Editing a minibinder against an AsnC/Lrp ligand binding domain

The surface our binder covers is a helical stretch lying beside a strand and the loop that follows it. It offers hydrophobic side chains, exposed backbone and a scattering of charges. It belongs to an AsnC/Lrp transcription regulator ligand binding domain-containing protein from Actinomycetota.

Here is the target: MINAIVLIDAEADLIPEAAQAVADVDGVSEVYSCAGDVDLIAIVKVRDHASIAEVITKHINRVRGVRSTTTHIAFQSYSSADVDAGFSIGE

And here is the starting minibinder, 88 residues long: SRDRRFHRRVIRLLAERGYPQSGDLQAIGLSYAFTVFEAEPGEKRRAAREYERRAARLAREHIDSPEERRALRSQFDDIAALIAELDR

Here is the predicted structure of the unmutated complex.
Amino acid sequence: MINAIVLIDAEADLIPEAAQAVADVDGVSEVYSCAGDVDLIAIVKVRDHASIAEVITKHINRVRGVRSTTTHIAFQSYSSADVDAGFSIGE
Amino acid sequence: SRDRRFHRRVIRLLAERGYPQSGDLQAIGLSYAFTVFEAEPGEKRRAAREYERRAARLAREHIDSPEERRALRSQFDDIAALIAELDR
Repeated sequence: MINAIVLIDAEADLIPEAAQAVADVDGVSEVYSCAGDVDLIAIVKVRDHASIAEVITKHINRVRGVRSTTTHIAFQSYSSADVDAGFSIGE
Repeated sequence: SRDRRFHRRVIRLLAERGYPQSGDLQAIGLSYAFTVFEAEPGEKRRAAREYERRAARLAREHIDSPEERRALRSQFDDIAALIAELDR
């Protein structure tokens, strides 16, 4: 399983709709709306690296209100010893 | 780690070459890079050709910019050269 973190710049008045639409894309497990310089952060989980481009290019980047994306390949997650308090973007 | 160093090298290479910084090209470039980098040594050429066919389809369907389309091939060539250098 390959994980990617996608930073999304979105049109302000479309952020809620874009967030939900991105969350509905196959391969997207979570979407967070954020304070700061990044509007949305999406967690993408796919079986191979080739699928990352398809999720981003074919789907996420075509969501109404998404202006641009930046993709980071995630190599390893780290969490405390307690899974319930464990690693998740935005927690 | 080897994967982290490779990722940094790819990002640095693409920035130095002045390729368009669209999310589409970045995603395609990273997907190509890691697909080929992680393939077995005897499979890398095959993995590259297979991915290039998928990327060409994505570009036809979703990338309208002539500049971005021209950058696609050059991006793959640069990444492939980097992988060959690291594998020696």

Every structure and every shift in binding that follows comes from computation, with nothing measured at the bench.

The binder's second helix runs across the site, from T57 and N61 of the target to its H49 and I73. The first helix reaches target F75, and the third lies along target A50, E54 and K58. Edits are always to the binder, and each candidate is compared with its parent, the best design so far.

We begin with G23I and L58I, and predicted binding is far weaker. In the parent, G23 sits in a loop grazing target I56, N61 and T69, while L58, in the third helix, rests on target A53 and E54. The candidate has no reliable placement. Isoleucine may crowd the loop or fit the helix poorly, but we cannot separate these possibilities.

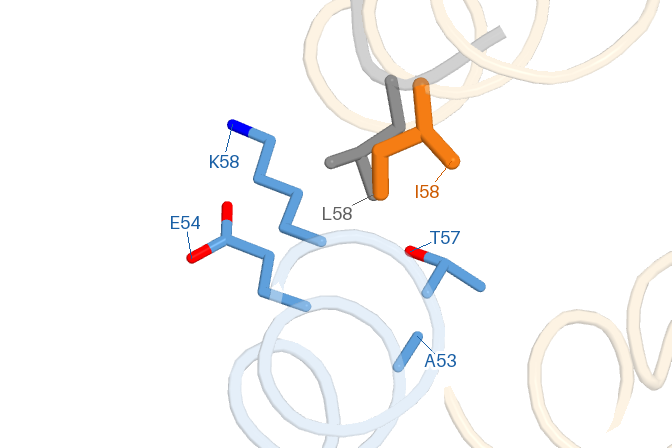
L58I beside target A53, E54, T57 and K58, with the old side chain gray, the new one orange and the target blue. In every panel, a dashed line is a polar contact in that particular model; the text follows the consensus of the predictions, so the two can differ.

Next is D3I, in the first helix, which leaves predicted binding essentially unchanged. Aspartate and isoleucine both lie against target F75, so a greasier side chain seems to buy nothing here. The parent stays.

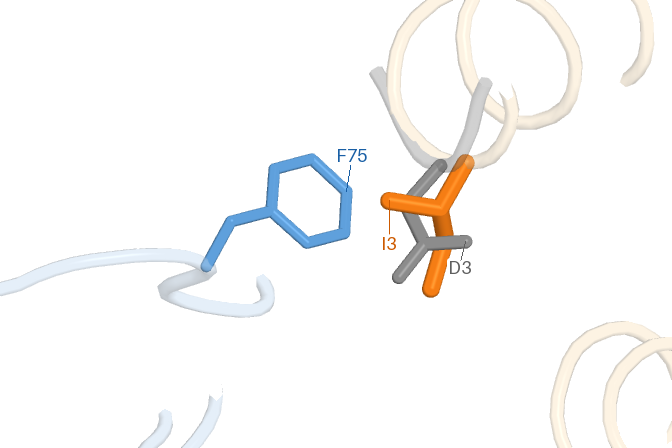
D3I next to target F75.

With H62L, in the third helix, predicted binding is about level. Leucine keeps histidine's contacts with target T57 and K58 and the backbone hydrogen bond to target R62, and it also leans on that arginine. The added packing brings no net benefit, and the edit is dropped.

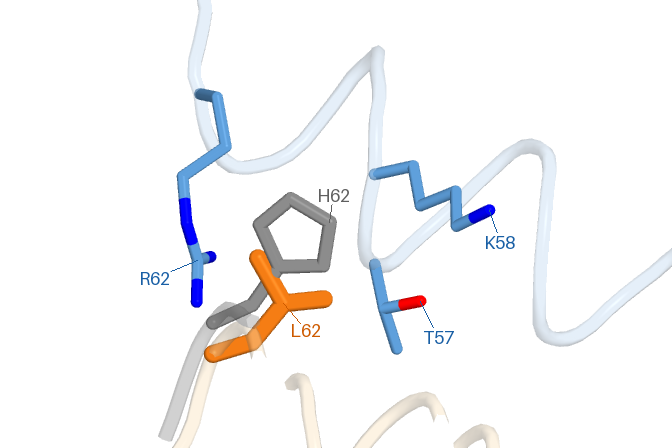
H62L with target T57, K58 and R62.

The pair E38L and H62N is favored by the calculation and becomes the parent. In the second helix, E38's hydrogen bond to target H49 gives way to a glancing leucine contact. N62 lets go of target K58 but holds target T57 and R62. Elsewhere, binder G23 gains a backbone-to-backbone hydrogen bond with target T69 and binder I28 meets target A53, although binder L30 leaves target T71. The binder may be seating itself better, but neither edit alone can take the credit.

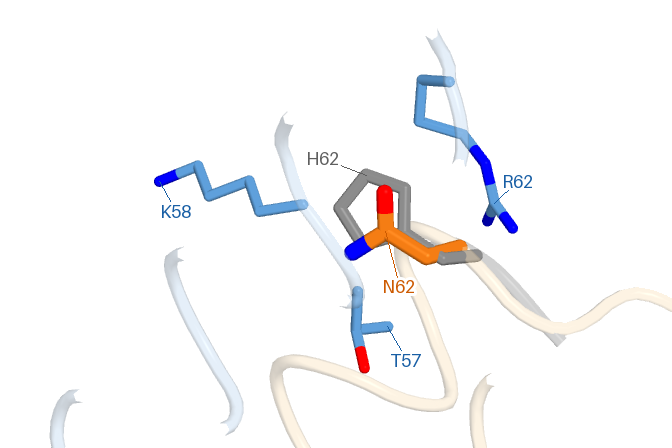
H62N with target T57, K58 and R62.

Now N62L by itself: predicted binding is reduced, so asparagine stays. Leucine again spreads over target T57, K58 and R62, but the bond from binder G23 to target T69 disappears, and binder I28 and L58 come off target A53. More contact at one spot apparently costs fit elsewhere.

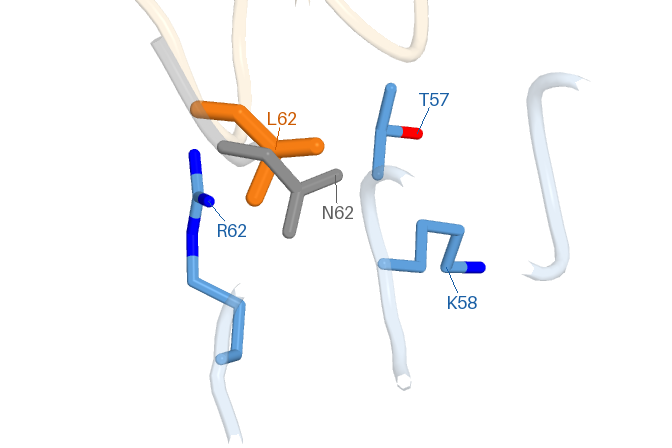
N62L against target T57, K58 and R62.

R4E with S22K makes no real difference to predicted binding, and the parent stands. Binder position 4 touches target F75 with either charge. In the loop, S22's hydrogen bond to target S68 is replaced by a lysine brushing target D9, S68, T69 and T70, which suggests that this bond is dispensable.

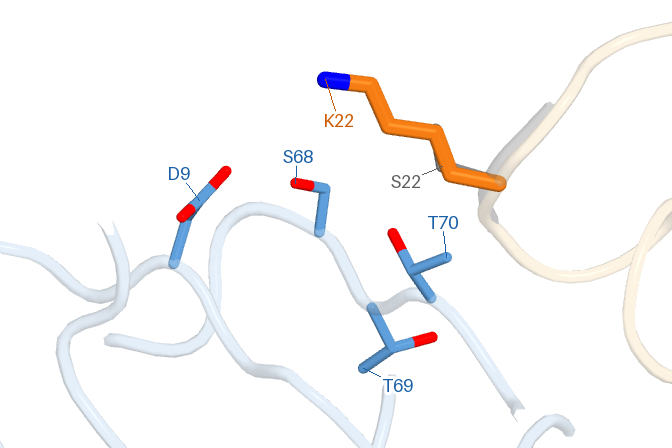
S22K near target D9, S68, T69 and T70.

A candidate combining D3F, F34H, Y51W and L58Y is strongly disfavored by the calculation. In the parent, D3 touches target F75, F34 covers target H49, I73 and F75, and Y51 and L58 lie over target A50, A53 and E54. No dependable complex emerges. Larger rings may not fit against the target helix, and histidine may be too polar for the patch F34 covers.

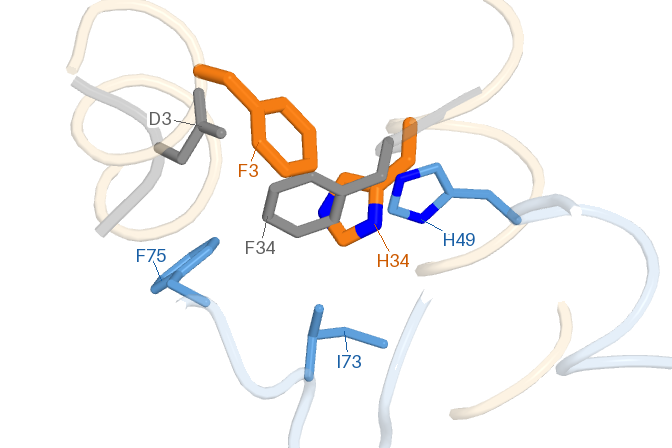
F34H and D3F around target H49, I73 and F75.

For S22D, Q26W, F34L and N62D together, predicted binding is greatly reduced, again without a trustworthy structure. Tryptophan cannot be expected to reproduce Q26's hydrogen bond to the backbone of target T71. The candidate also trims the side chain over target I73 and puts acids where neutral residues met target S68 and T57. Any of these could contribute.

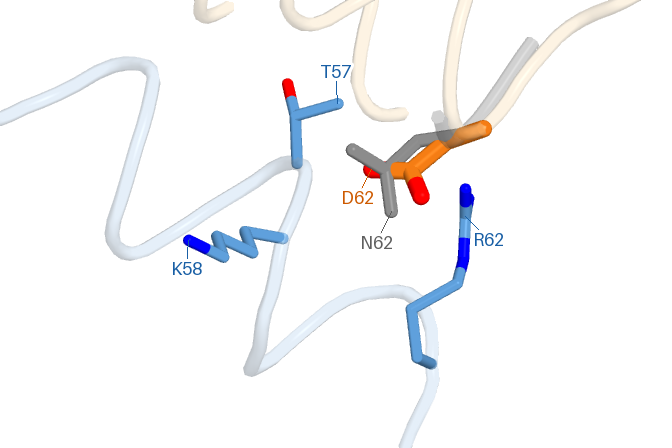
N62D, laid onto the parent's pose, with target T57, K58 and R62.

L58K and N62S give much weaker predicted binding. The new lysine forms a salt bridge with target E54 and a hydrogen bond to target T57, but it abandons target A53 and lies against the like-charged target K58. Serine keeps none of asparagine's steady contacts. The polar gains seem a poor exchange for the lost packing.

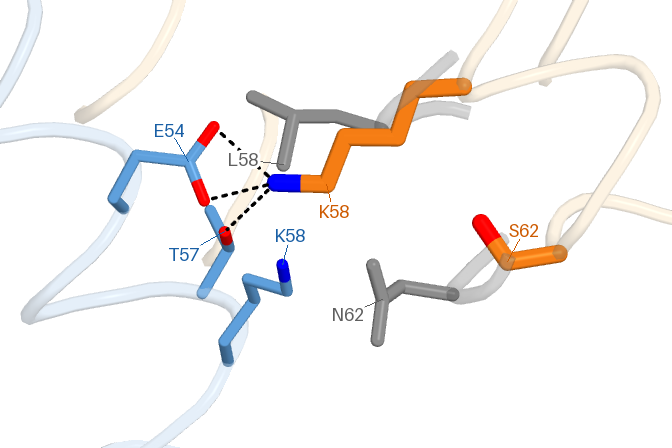
L58K and N62S with target E54, T57 and K58, the parent laid onto the new pose.

The calculation disfavors D24N with L58F. N24, early in the second helix, still touches target T57 and hydrogen bonds to target N61, but without a charge it loses the salt bridge to target R62. Phenylalanine sits on target T57, where leucine covered target A53 and E54. Either change could explain the decline.

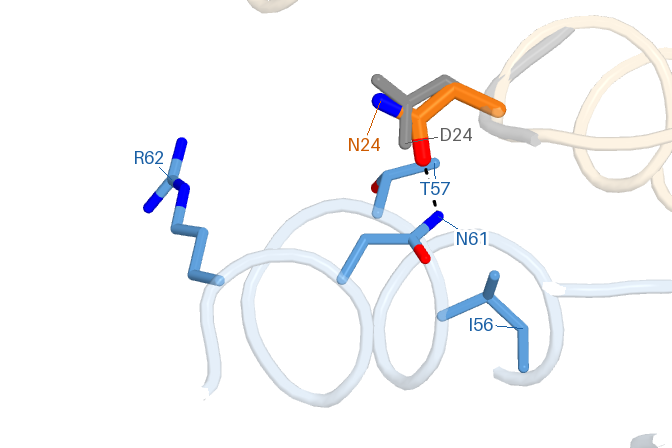
D24N among target I56, T57, N61 and R62.

Then comes D64Y, in a loop, and predicted binding is improved. The aspartate has no lasting contact, and the tyrosine only skims target T57 and R62, so its own contacts explain little. Elsewhere, binder R57 gains a salt bridge to target E54, binder R54 settles against that glutamate, and binder I28 moves to target T57, while several contacts with target A53 go. The benefit may be indirect. Our parent now carries E38L, H62N and D64Y.

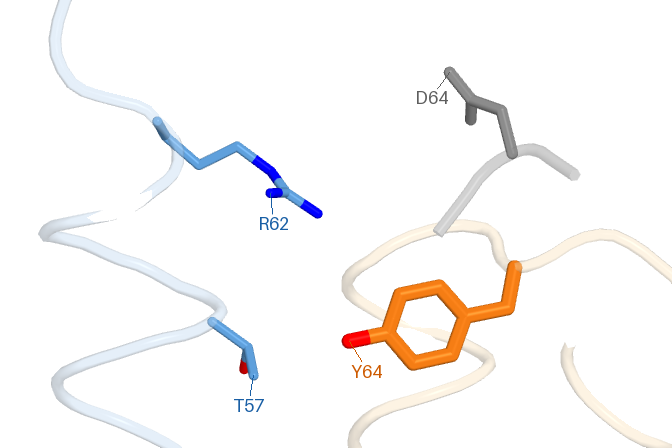
D64Y near target T57 and R62.

With Q26N, S31P, L58M and Y64D, predicted binding is sharply reduced. The shorter N26 loses the hydrogen bond to target T71. P31 touches target H49, I52 and I73, but it cannot donate serine's hydrogen bonds to the target backbone and may strain the second helix. M58 covers target A53 and E54, and Y64D undoes the previous gain.

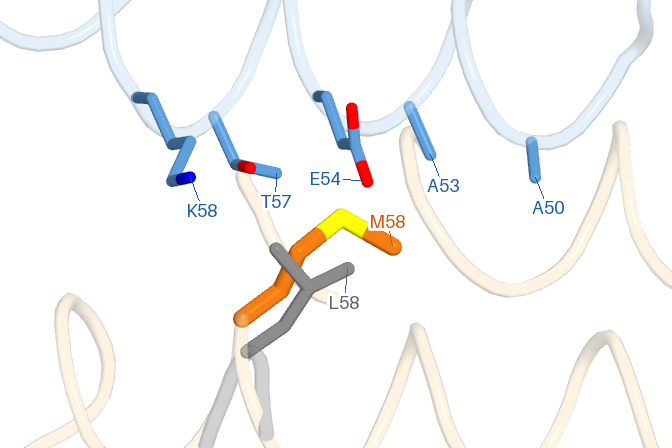
L58M over target A50, A53, E54, T57 and K58.

Q26M plus R57K is heavily disfavored by the calculation. Methionine lacks glutamine's amide, and both the hydrogen bond to target T71 and the packing on target T70 and T71 vanish. Lysine keeps arginine's charge yet loses the salt bridge to target E54. Similar size or charge does not guarantee the same contact.

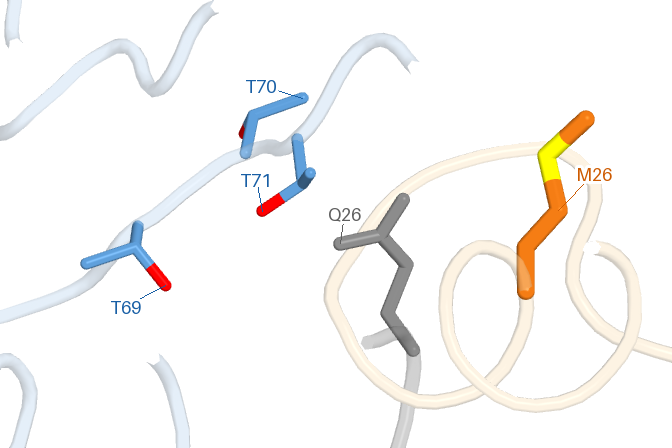
Q26M beside target T69, T70 and T71.

Take S1H, D3F, Q26Y and R54W: predicted binding is far weaker. Binder position 1 stays clear of the target, F3 only grazes target F75, and Y26 loses the bond to target T71. W54 lies on target A53 and E54 but cannot pair with a charge. Both salt bridges to target E54 go, as does the one from binder D24 to target R62, so lost polar contacts are a plausible cause.

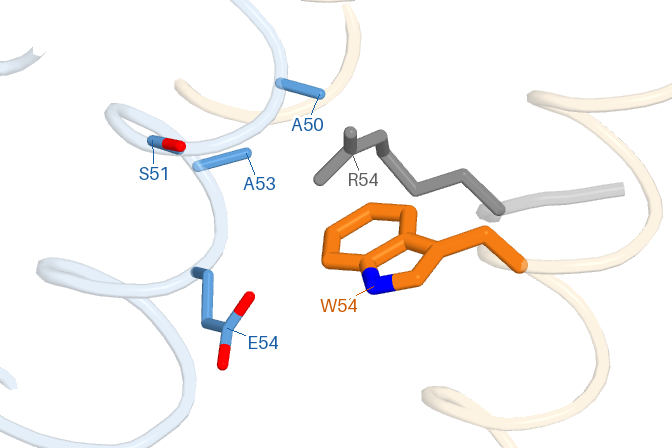
R54W with target A50, S51, A53 and E54.

Predicted binding for Q21T with T35R is much reduced. Loop position 21 hardly reaches target T70 either way. T35, in the second helix, hydrogen bonds to the backbone of target A50, whereas arginine merely brushes target H49, and binder S31 loses its own bond to target A50. A long, charged side chain may be hard to accommodate where the helices approach so closely.

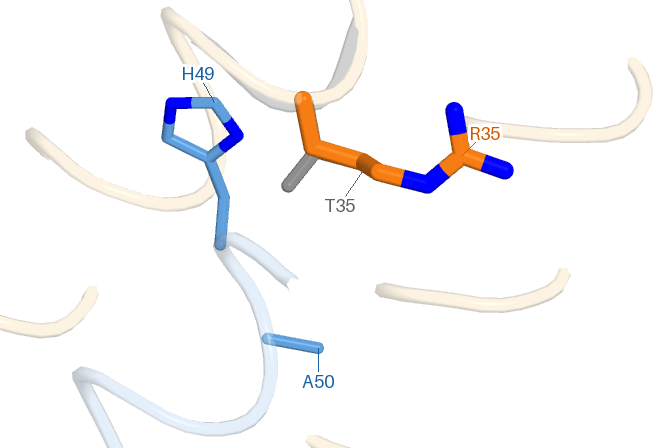
T35R next to target H49 and A50.

R4E, S22K, S31V and F34L together give stronger predicted binding, and all four are kept. V31 trades serine's hydrogen bonds for packing on target H49, A50, I52 and A53. L34 covers target H49, I73 and F75 as phenylalanine did, while binder T35 now hydrogen bonds to target H49 and binder L38 closes against it. E4 stays on target F75, and K22 only skims the target strand. Those two edits were neutral earlier, which points to the second-helix pair without proving it. F34L also appeared in a disfavored candidate, so a group's outcome need not apply to each member.

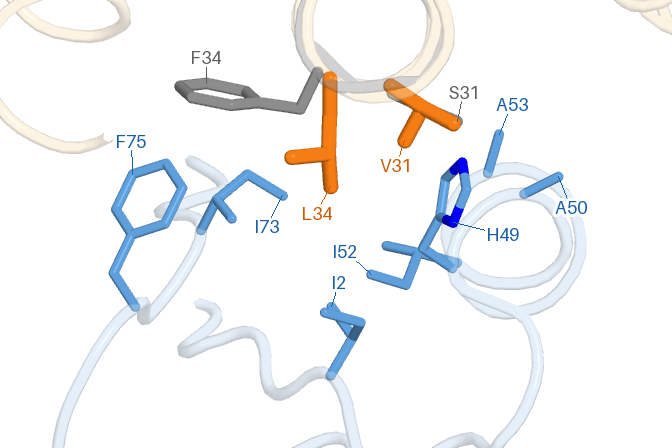
S31V and F34L against target H49, A50, I52, A53, I73 and F75.

That candidate is the best overall, with predicted binding far stronger than at the start and a confidently modelled interface. It carries R4E, S22K, S31V, F34L, E38L, H62N and D64Y.

Its sequence is: SRDERFHRRVIRLLAERGYPQKGDLQAIGLVYALTVFLAEPGEKRRAAREYERRAARLARENIYSPEERRALRSQFDDIAALIAELDR

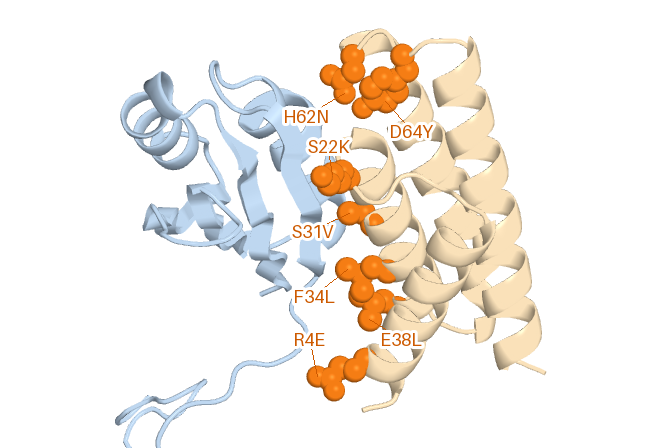
The final complex, with the target pale blue, the binder pale orange and the side chains that differ from the start as orange spheres.

So what does this target want? The predictions favor a central binder helix with aliphatic side chains: A27 and I28 on target I56 and T57, V31 on target I52 and A53, and L30, L34 and L38 across target I73, F75 and H49. Along the target strand they favor hydrogen bonds to the backbone, from binder G23 and Q26. Around the edge they favor arginines at binder 54 and 57 near target E54, asparagine over leucine at 62, and tyrosine over aspartate at 64. Binder positions 3, 4 and 22 appear more forgiving.

The predictions argue against replacing binder Q26 or L58, since every candidate that does so is disfavored, though always alongside other edits. With the same caution, avoid bulk at binder 23, proline at 31, arginine at 35, and stripping the charge from 24 or 54.